Student: Which surface of the target does this binder cover?

Tutor: It covers a patch of helices and cysteine-rich loops on a 4Fe-4S dicluster domain-containing protein from Methanosarcinales, where hydrophobic side chains lie among charged ones and exposed backbone. All structures and binding effects discussed here are computed, and none is a measurement.

Student: The target sequence is: MTVEIIIDNTCTGCGRCKKVCPKGPIIWDIKTRKDSNPKYFAANPDSCLFCKNCLSVCPVMAINVQNRSTFH

The starting design, a 90-residue minibinder, is: SMEMMQKRLGMMMGAMAVIAPMMAEGKMDKKAEKKQEKLNKKIAKLGDRLKKEGLYDEKVFKIMDKAFEKYKEMAKEMSANEILDMALNL

Backbone model:
Amino acid sequence: MTVEIIIDNTCTGCGRCKKVCPKGPIIWDIKTRKDSNPKYFAANPDSCLFCKNCLSVCPVMAINVQNRSTFH
Amino acid sequence: SMEMMQKRLGMMMGAMAVIAPMMAEGKMDKKAEKKQEKLNKKIAKLGDRLKKEGLYDEKVFKIMDKAFEKYKEMAKEMSANEILDMALNL
């Protein structure tokens, strides 16, 4: 399963995505930005279980998750 | 059985899908937060096992979707703590 996790720059750095994620400590990391709130990013998306709860928990709707598996 | 593990995982994930909006609103007490963390550990462990066996697939997601609709209806009358207690006993 190949998962793509994209977070846009509206992220406020709240950490709810990491907290809700079953693999949060492995997948989610945070980095500082100049003159902006810290931003979360997916350091290890291969560990993702594709529950999409990070999308639901984000108060600013910054997160998109896609499963790039081939279908037949 | 692996089938029961798929069912259990899907049901736990469905419960967490109901909890996620409550977390977004910041309305989880400390007791519920601890239960949510415990449920996440169970989900991660079972998810890892099923992925290793090649059984983390569409069947799990179908069970999750069905469980989410059931638990969403129950959440109209149940607190986050009650939903998490139910899910931890799956």
């Amino acid at each position: 399963m190949t998962v793509e996790i994209i977070i846009d720059n509206t992220c406020t750095g709240c950490g709810r995505c990491k907290k809700v994620c079953p693999k949060g400590p492995i997948i989610w990391d945070i980095k500082t930005r100049k003159d902006s709130n810290p931003k979360y990013f997916a350091a290890n998306p291969d560990s993702c279980l594709f529950c999409k709860n990070c999308l639901s928990v984000c108060p600013v709707m910054a997160i998109n998750v896609q499963n790039r598996s081939t279908f037949h | 059985s692996m089938e029961m593990m798929q069912k259990r995982l899907g049901m736990m994930m469905g419960a967490m899908a109901v909890i996620a909006p409550m977390m977004a609103e910041g309305k989880m007490d400390k007791k519920a937060e601890k239960k949510q963390e415990k449920l996440n550990k169970k989900i991660a462990k079972l998810g890892d096992r099923l992925k290793k066996e090649g059984l983390y697939d569409e069947k799990v997601f179908k069970i999750m979707d069905k469980a989410f609709e059931k638990y969403k209806e129950m959440a109209k009358e149940m607190s986050a703590n009650e939903i998490l207690d139910m899910a931890l006993n799956l």

Each variant is made from, and compared with, the best design so far, called the template. What do the binder changes A24M and Y56W do together?

Tutor: Predicted binding is weaker. In helix 1, M24 keeps alanine's contact with target V57 and adds P59. In the binder's loop, W56 touches target M1, C48 and L49 but loses tyrosine's hydrogen bond to the L49 backbone. That loss may matter, though the two changes cannot be separated.

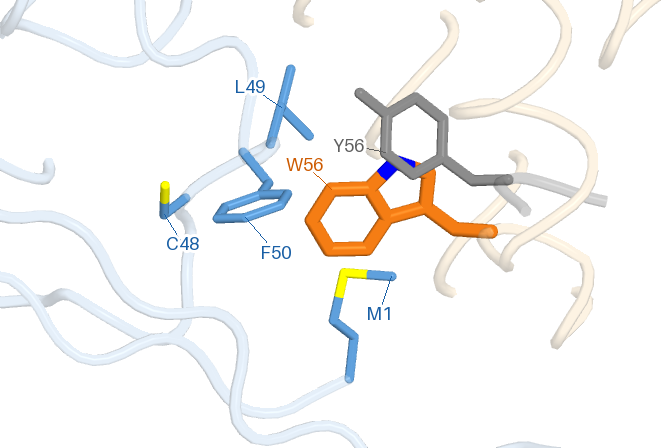
Y56W beside target M1, C48, L49 and F50, with the old side chain gray, the new one orange and target residues blue. Only one of the repeated predictions is pictured each time, with dashes for its possible hydrogen bonds; the text follows the consensus of the predictions, so the two can differ.

Student: What about A17F with Q36W?

Tutor: The pair is predicted to weaken binding. F17 reaches target N53 and S56, where alanine only grazes N53. In helix 2, however, W36 trades a hydrogen bond to the target K19 backbone for contact with V20, and binder N40 loses its backbone bonds to the target. Extra contact apparently fails to repay the lost bonds.

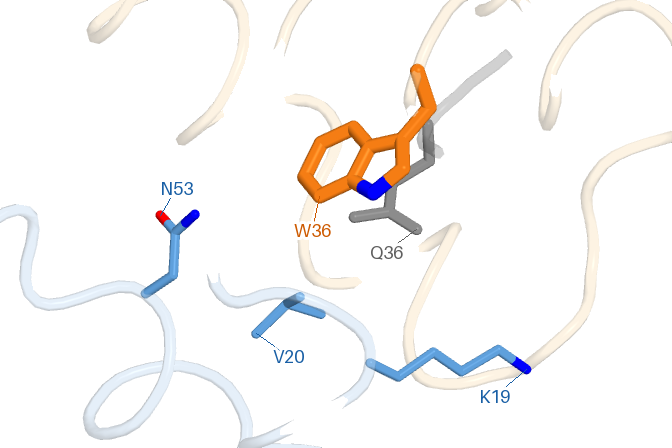
Q36W with target K19, V20 and N53.

Student: And G47I, in helix 2?

Tutor: It is predicted to be very damaging. Glycine has no steady target contact, yet with isoleucine the binder cannot be placed reliably. Perhaps a branched side chain has no room near target L49.

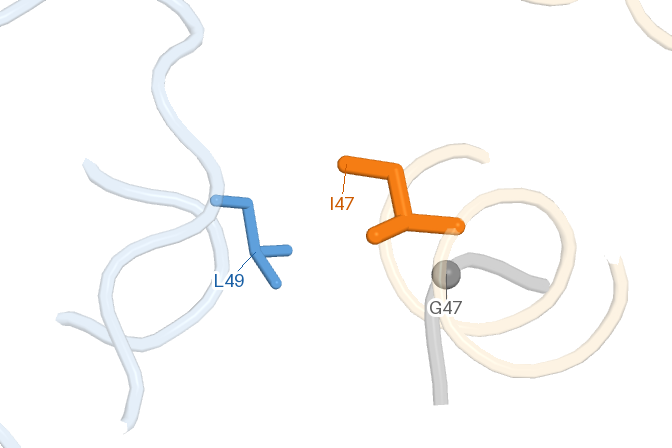
G47I with target L49.

Student: How does A20K, in helix 1, fare?

Tutor: Predicted binding is much weaker. Alanine rests against target N53, whereas lysine yields no dependable binding arrangement. A long, charged side chain probably fits poorly where a methyl group sits.

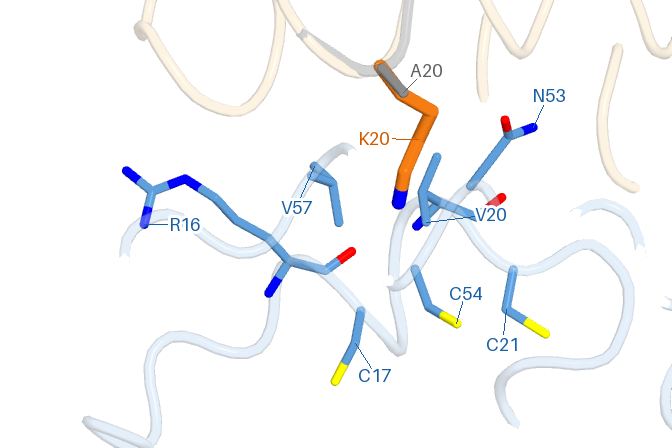
A20K overlaid on the template's pose, with target residues including V20, N53 and V57.

Student: What does F61W do in helix 3?

Tutor: It is predicted to weaken binding. Tryptophan keeps phenylalanine's contacts with target M1 and F50 and adds a hydrogen bond to the L49 backbone, while binder K51 gains one to the target D46 backbone. These gains do not explain the result.

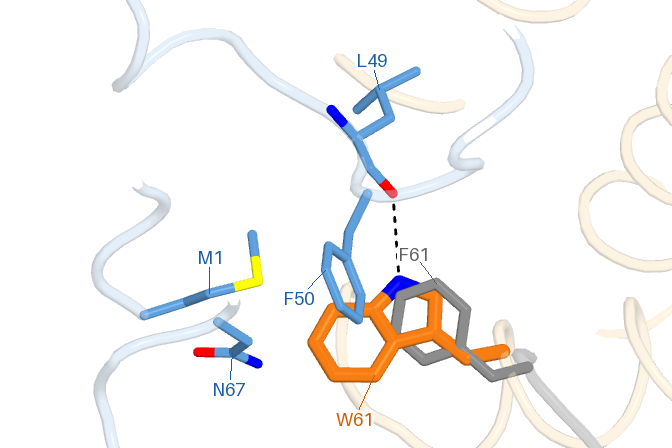
F61W with target M1, L49, F50 and N67.

Student: What happens with M23K, in helix 1?

Tutor: Predicted binding becomes far weaker. Methionine lies against target K19, V20 and V57, and lysine leaves the complex uncertain. It likely puts a positive charge beside two valines and another lysine, where an uncharged chain is more comfortable.

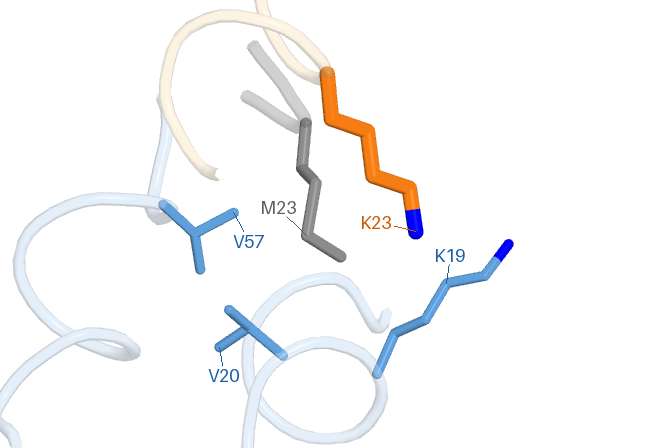
M23K overlaid on the template's pose, with target K19, V20 and V57.

Student: And N40I, in helix 2?

Tutor: That is predicted to be highly damaging. Asparagine hydrogen-bonds to the backbone of target K19 and V20 and touches P22. Isoleucine's side chain cannot form such bonds, which may be why no convincing complex emerges.

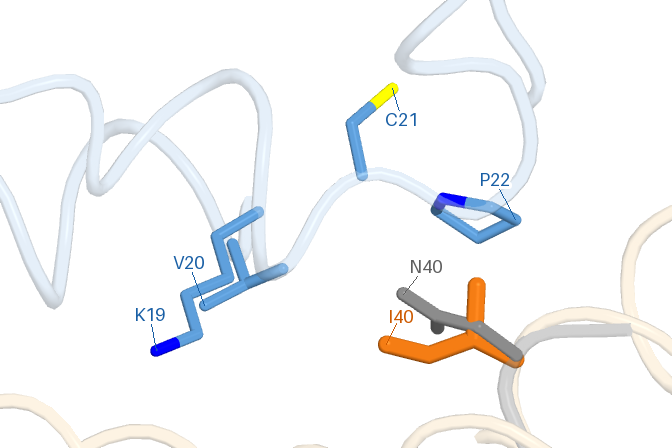
N40I with target K19, V20, C21 and P22.

Student: What if M23K is combined with F68A?

Tutor: Predicted binding is again much weaker, with no reliable placement. Binder F68, in helix 3, has no steady target contact. Replacing M23 already does comparable harm alone, so this says little about F68A.

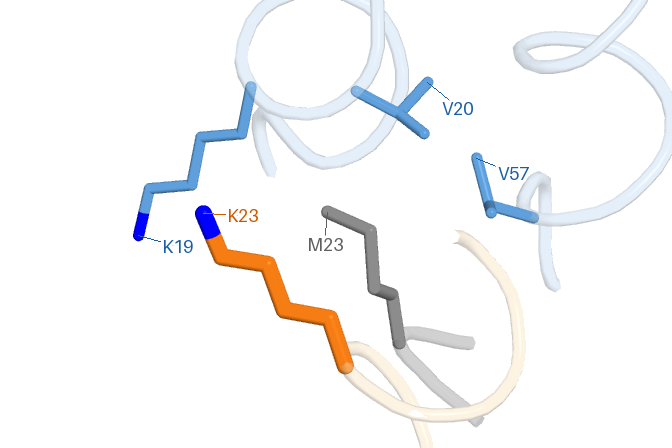
M23K with target K19, V20 and V57.

Student: How about N40Y?

Tutor: It is predicted to weaken binding greatly, leaving the binder's position unresolved. Tyrosine can form hydrogen bonds, but its hydroxyl sits beyond a bulky ring. Together with N40I, this suggests that the target backbone at K19 and V20 needs a partner both short and polar.

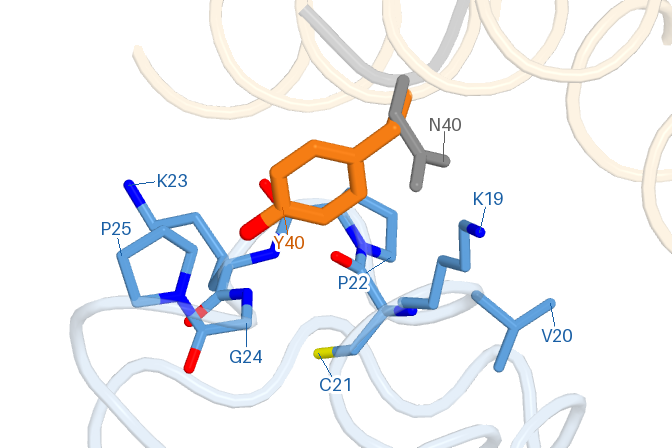
N40Y overlaid on the template's pose, with target K19 through P25.

Student: What comes of A24E with Q36K?

Tutor: Together they are predicted to be severely damaging, and no trustworthy arrangement appears. A24E brings charge to a hydrophobic contact with target V57, while Q36K replaces the amide bonded to the target K19 backbone with a positive group. Either could be responsible.

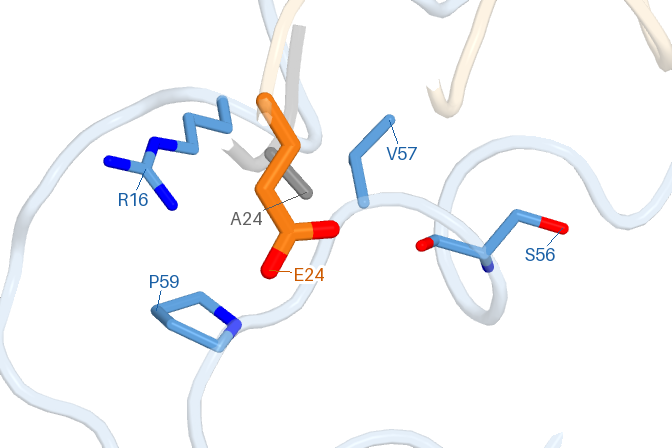
A24E with target R16, S56, V57 and P59.

Student: And A17W with D48E?

Tutor: Predicted binding is far weaker, with no clear docking position. Tryptophan may crowd target N53, which alanine only brushes. In helix 2, glutamate keeps aspartate's charge, but its extra length could upset the salt bridge with target K23. Neither change is isolated here.

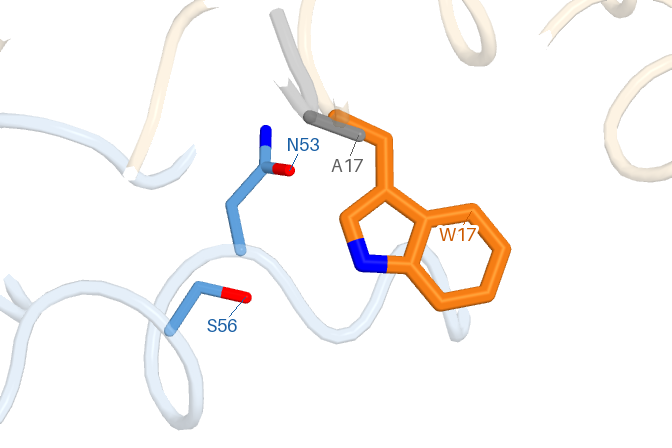
A17W with target N53 and S56.

Student: What does M64R do in helix 3?

Tutor: It is predicted to be tolerated, with binding about the same. Arginine hydrogen-bonds to the target F50 backbone, where methionine has no steady contact. The cost of taking arginine out of water may cancel that gain. The starting design remains the template.

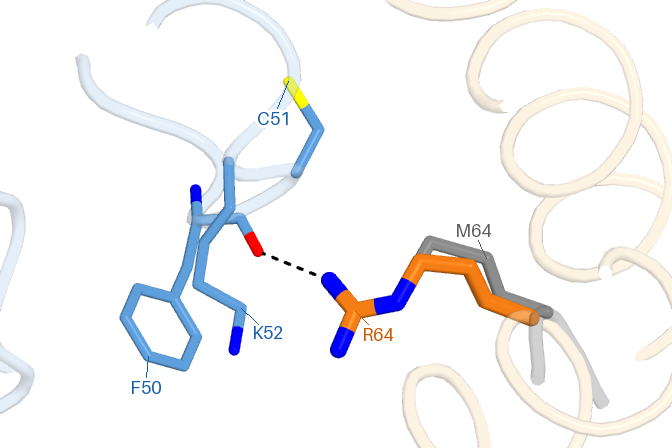
M64R with target F50, C51 and K52.

Student: What about A24L?

Tutor: Predicted binding is stronger. Alanine touches only target V57, while leucine spans R16, V57 and P59, although binder M23 loses its backbone hydrogen bond to R16. Leucine plausibly fills a hydrophobic patch formed by valine, proline and arginine's carbon chain. Methionine also reaches P59, but Y56W obscures its effect. A24L is carried into the template.

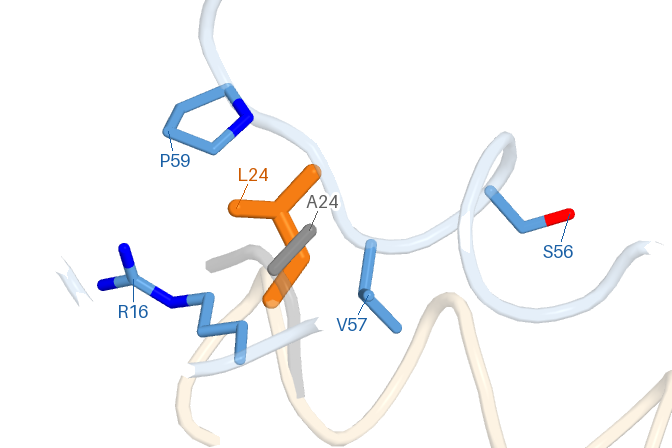
A24L with target R16, S56, V57 and P59.

Student: On that template, what does A17N do?

Tutor: Predicted binding is essentially unchanged. Unlike alanine, asparagine hydrogen-bonds to target N53 and the C51 backbone, and binder K51 gains contacts with target C48 and L49. The new bonds may merely replace bonds to water. The change is not kept.

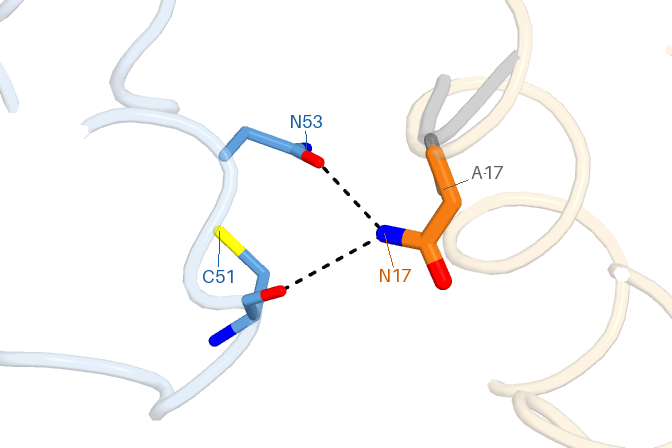
A17N with target C51 and N53.

Student: And M28L together with M64R?

Tutor: This variant is predicted to weaken binding. R64 again bonds to the target F50 backbone, while binder position 28, in a loop, has no steady target contact with either side chain. M64R alone is tolerated on the earlier template, and the contacts leave this decline unexplained.

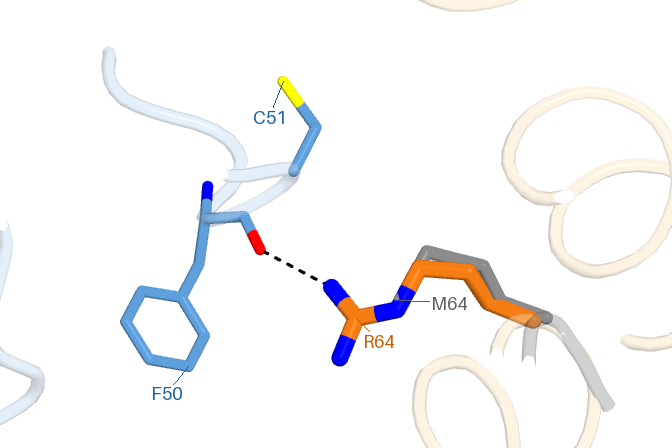
M64R with target F50 and C51.

Student: How does Q36I fare?

Tutor: Predicted binding is weaker. Glutamine's hydrogen bond to the target K19 backbone gives way to a glancing contact, and binder E33 loses its salt bridge with K19. The amide seems to help secure this edge of the interface.

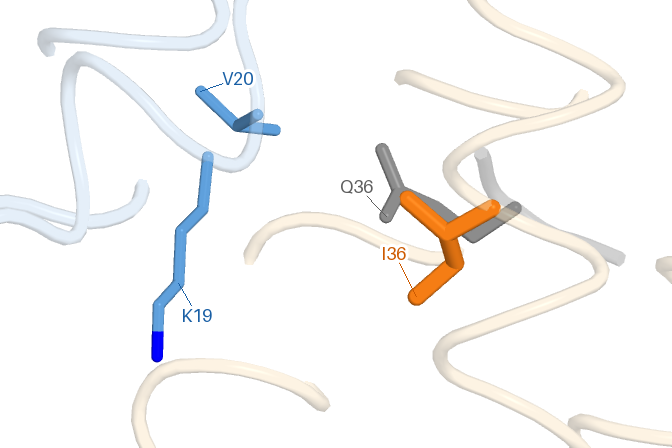
Q36I with target K19 and V20.

Student: What about Q36W with Y56F?

Tutor: The combination is predicted to be very damaging, and the binder has no well-defined placement. It removes both the amide bonded to the target K19 backbone and the hydroxyl that presumably bonds to the L49 backbone. Losing both anchors could explain this, though their shares are unknown.

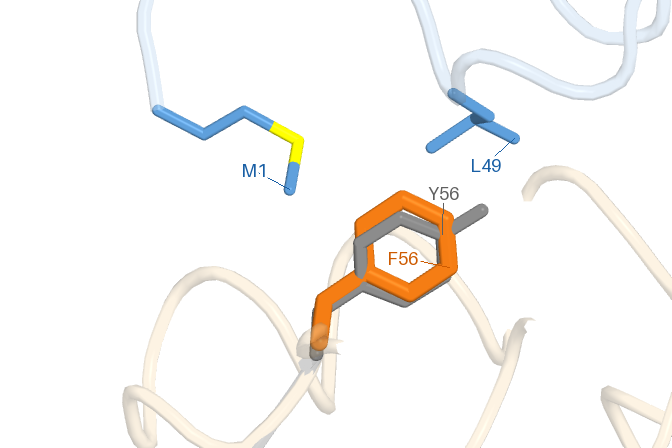
Y56F with target M1 and L49.

Student: And I43F, in helix 2?

Tutor: Predicted binding is much weaker. Phenylalanine keeps isoleucine's contact with target P22 and adds L49, and other binder residues gain contacts too, but binder Q36 loses its bond to the target K19 backbone. The ring may displace the helix, though the contacts hardly account for so large an effect.

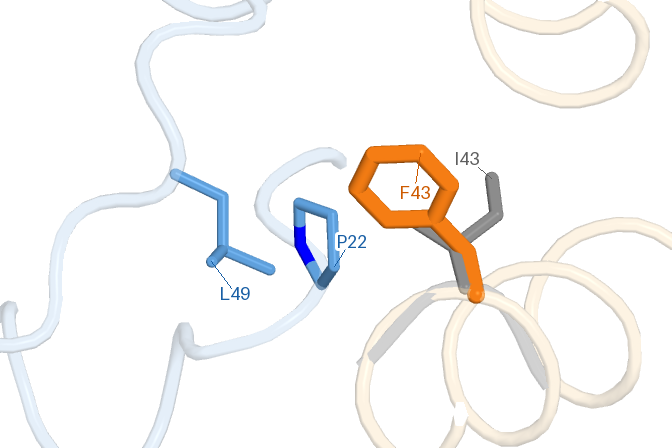
I43F with target P22 and L49.

Student: What do M13H and M28L do together?

Tutor: They are predicted to be advantageous, and both enter the template. In helix 1, H13 keeps methionine's contact with target C51 and adds L49, while L28 still has no steady target contact. Binder N40 gains a hydrogen bond to the target C21 backbone, and binder K51 bonds to the target C48 backbone and touches L49. Histidine is the change at the interface, but no variant tests it alone, so the credit belongs to the pair.

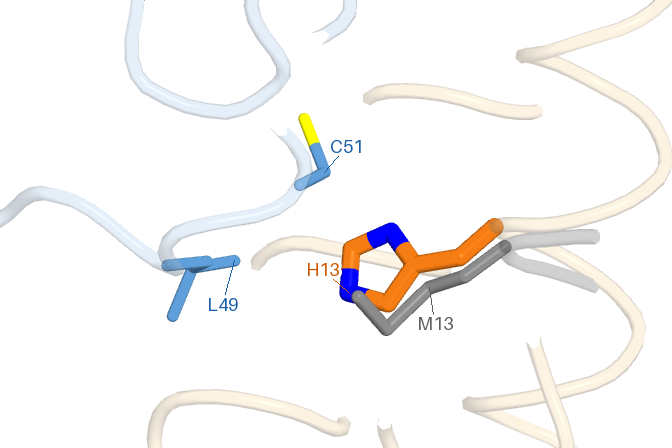
M13H with target L49 and C51.

Student: Which design is best overall?

Tutor: The one carrying M13H, A24L and M28L, whose predicted binding is far stronger than the starting design's, with a confidently modelled interface. Its sequence is: SMEMMQKRLGMMHGAMAVIAPMMLEGKLDKKAEKKQEKLNKKIAKLGDRLKKEGLYDEKVFKIMDKAFEKYKEMAKEMSANEILDMALNL

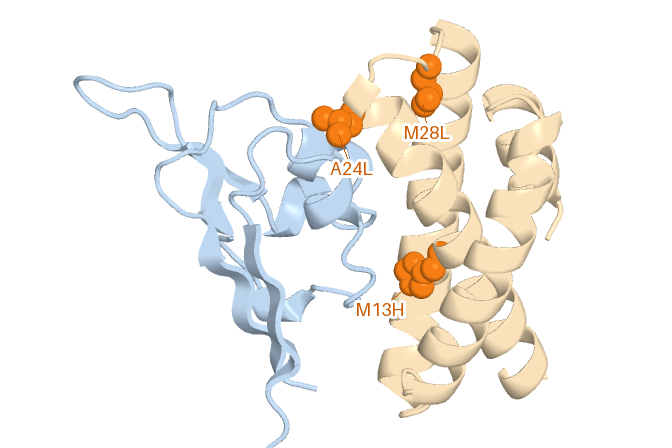
The final complex, with the target pale blue, the binder pale orange and the side chains from M13H, A24L and M28L as orange spheres.

Student: What does this target want from a binder?

Tutor: The predictions favor well-fitted nonpolar side chains over its hydrophobic patches: binder L24 against target R16, V57 and P59, binder M23 against K19 and V20, binder I43 and A44 against P22, and binder F61 against M1 and F50. Binder H13, favored together with L28, covers target L49 and C51, and binder M64 also meets C51.

They also favor polar groups that reach the target backbone: a short amide at binder position 40 for K19, V20 and C21, glutamine at 36 for K19, tyrosine at 56 for L49, and lysine at 51 for D46 and C48. Binder D48 supplies a salt bridge with target K23.

In the binder, they argue against lysine at 20 or 23, a bulky residue like isoleucine at 47, a ring at 43, a larger ring at 61, and giving up the amides at 36 and 40. Added contacts alone do not ensure stronger predicted binding, especially when existing bonds to the target backbone are lost.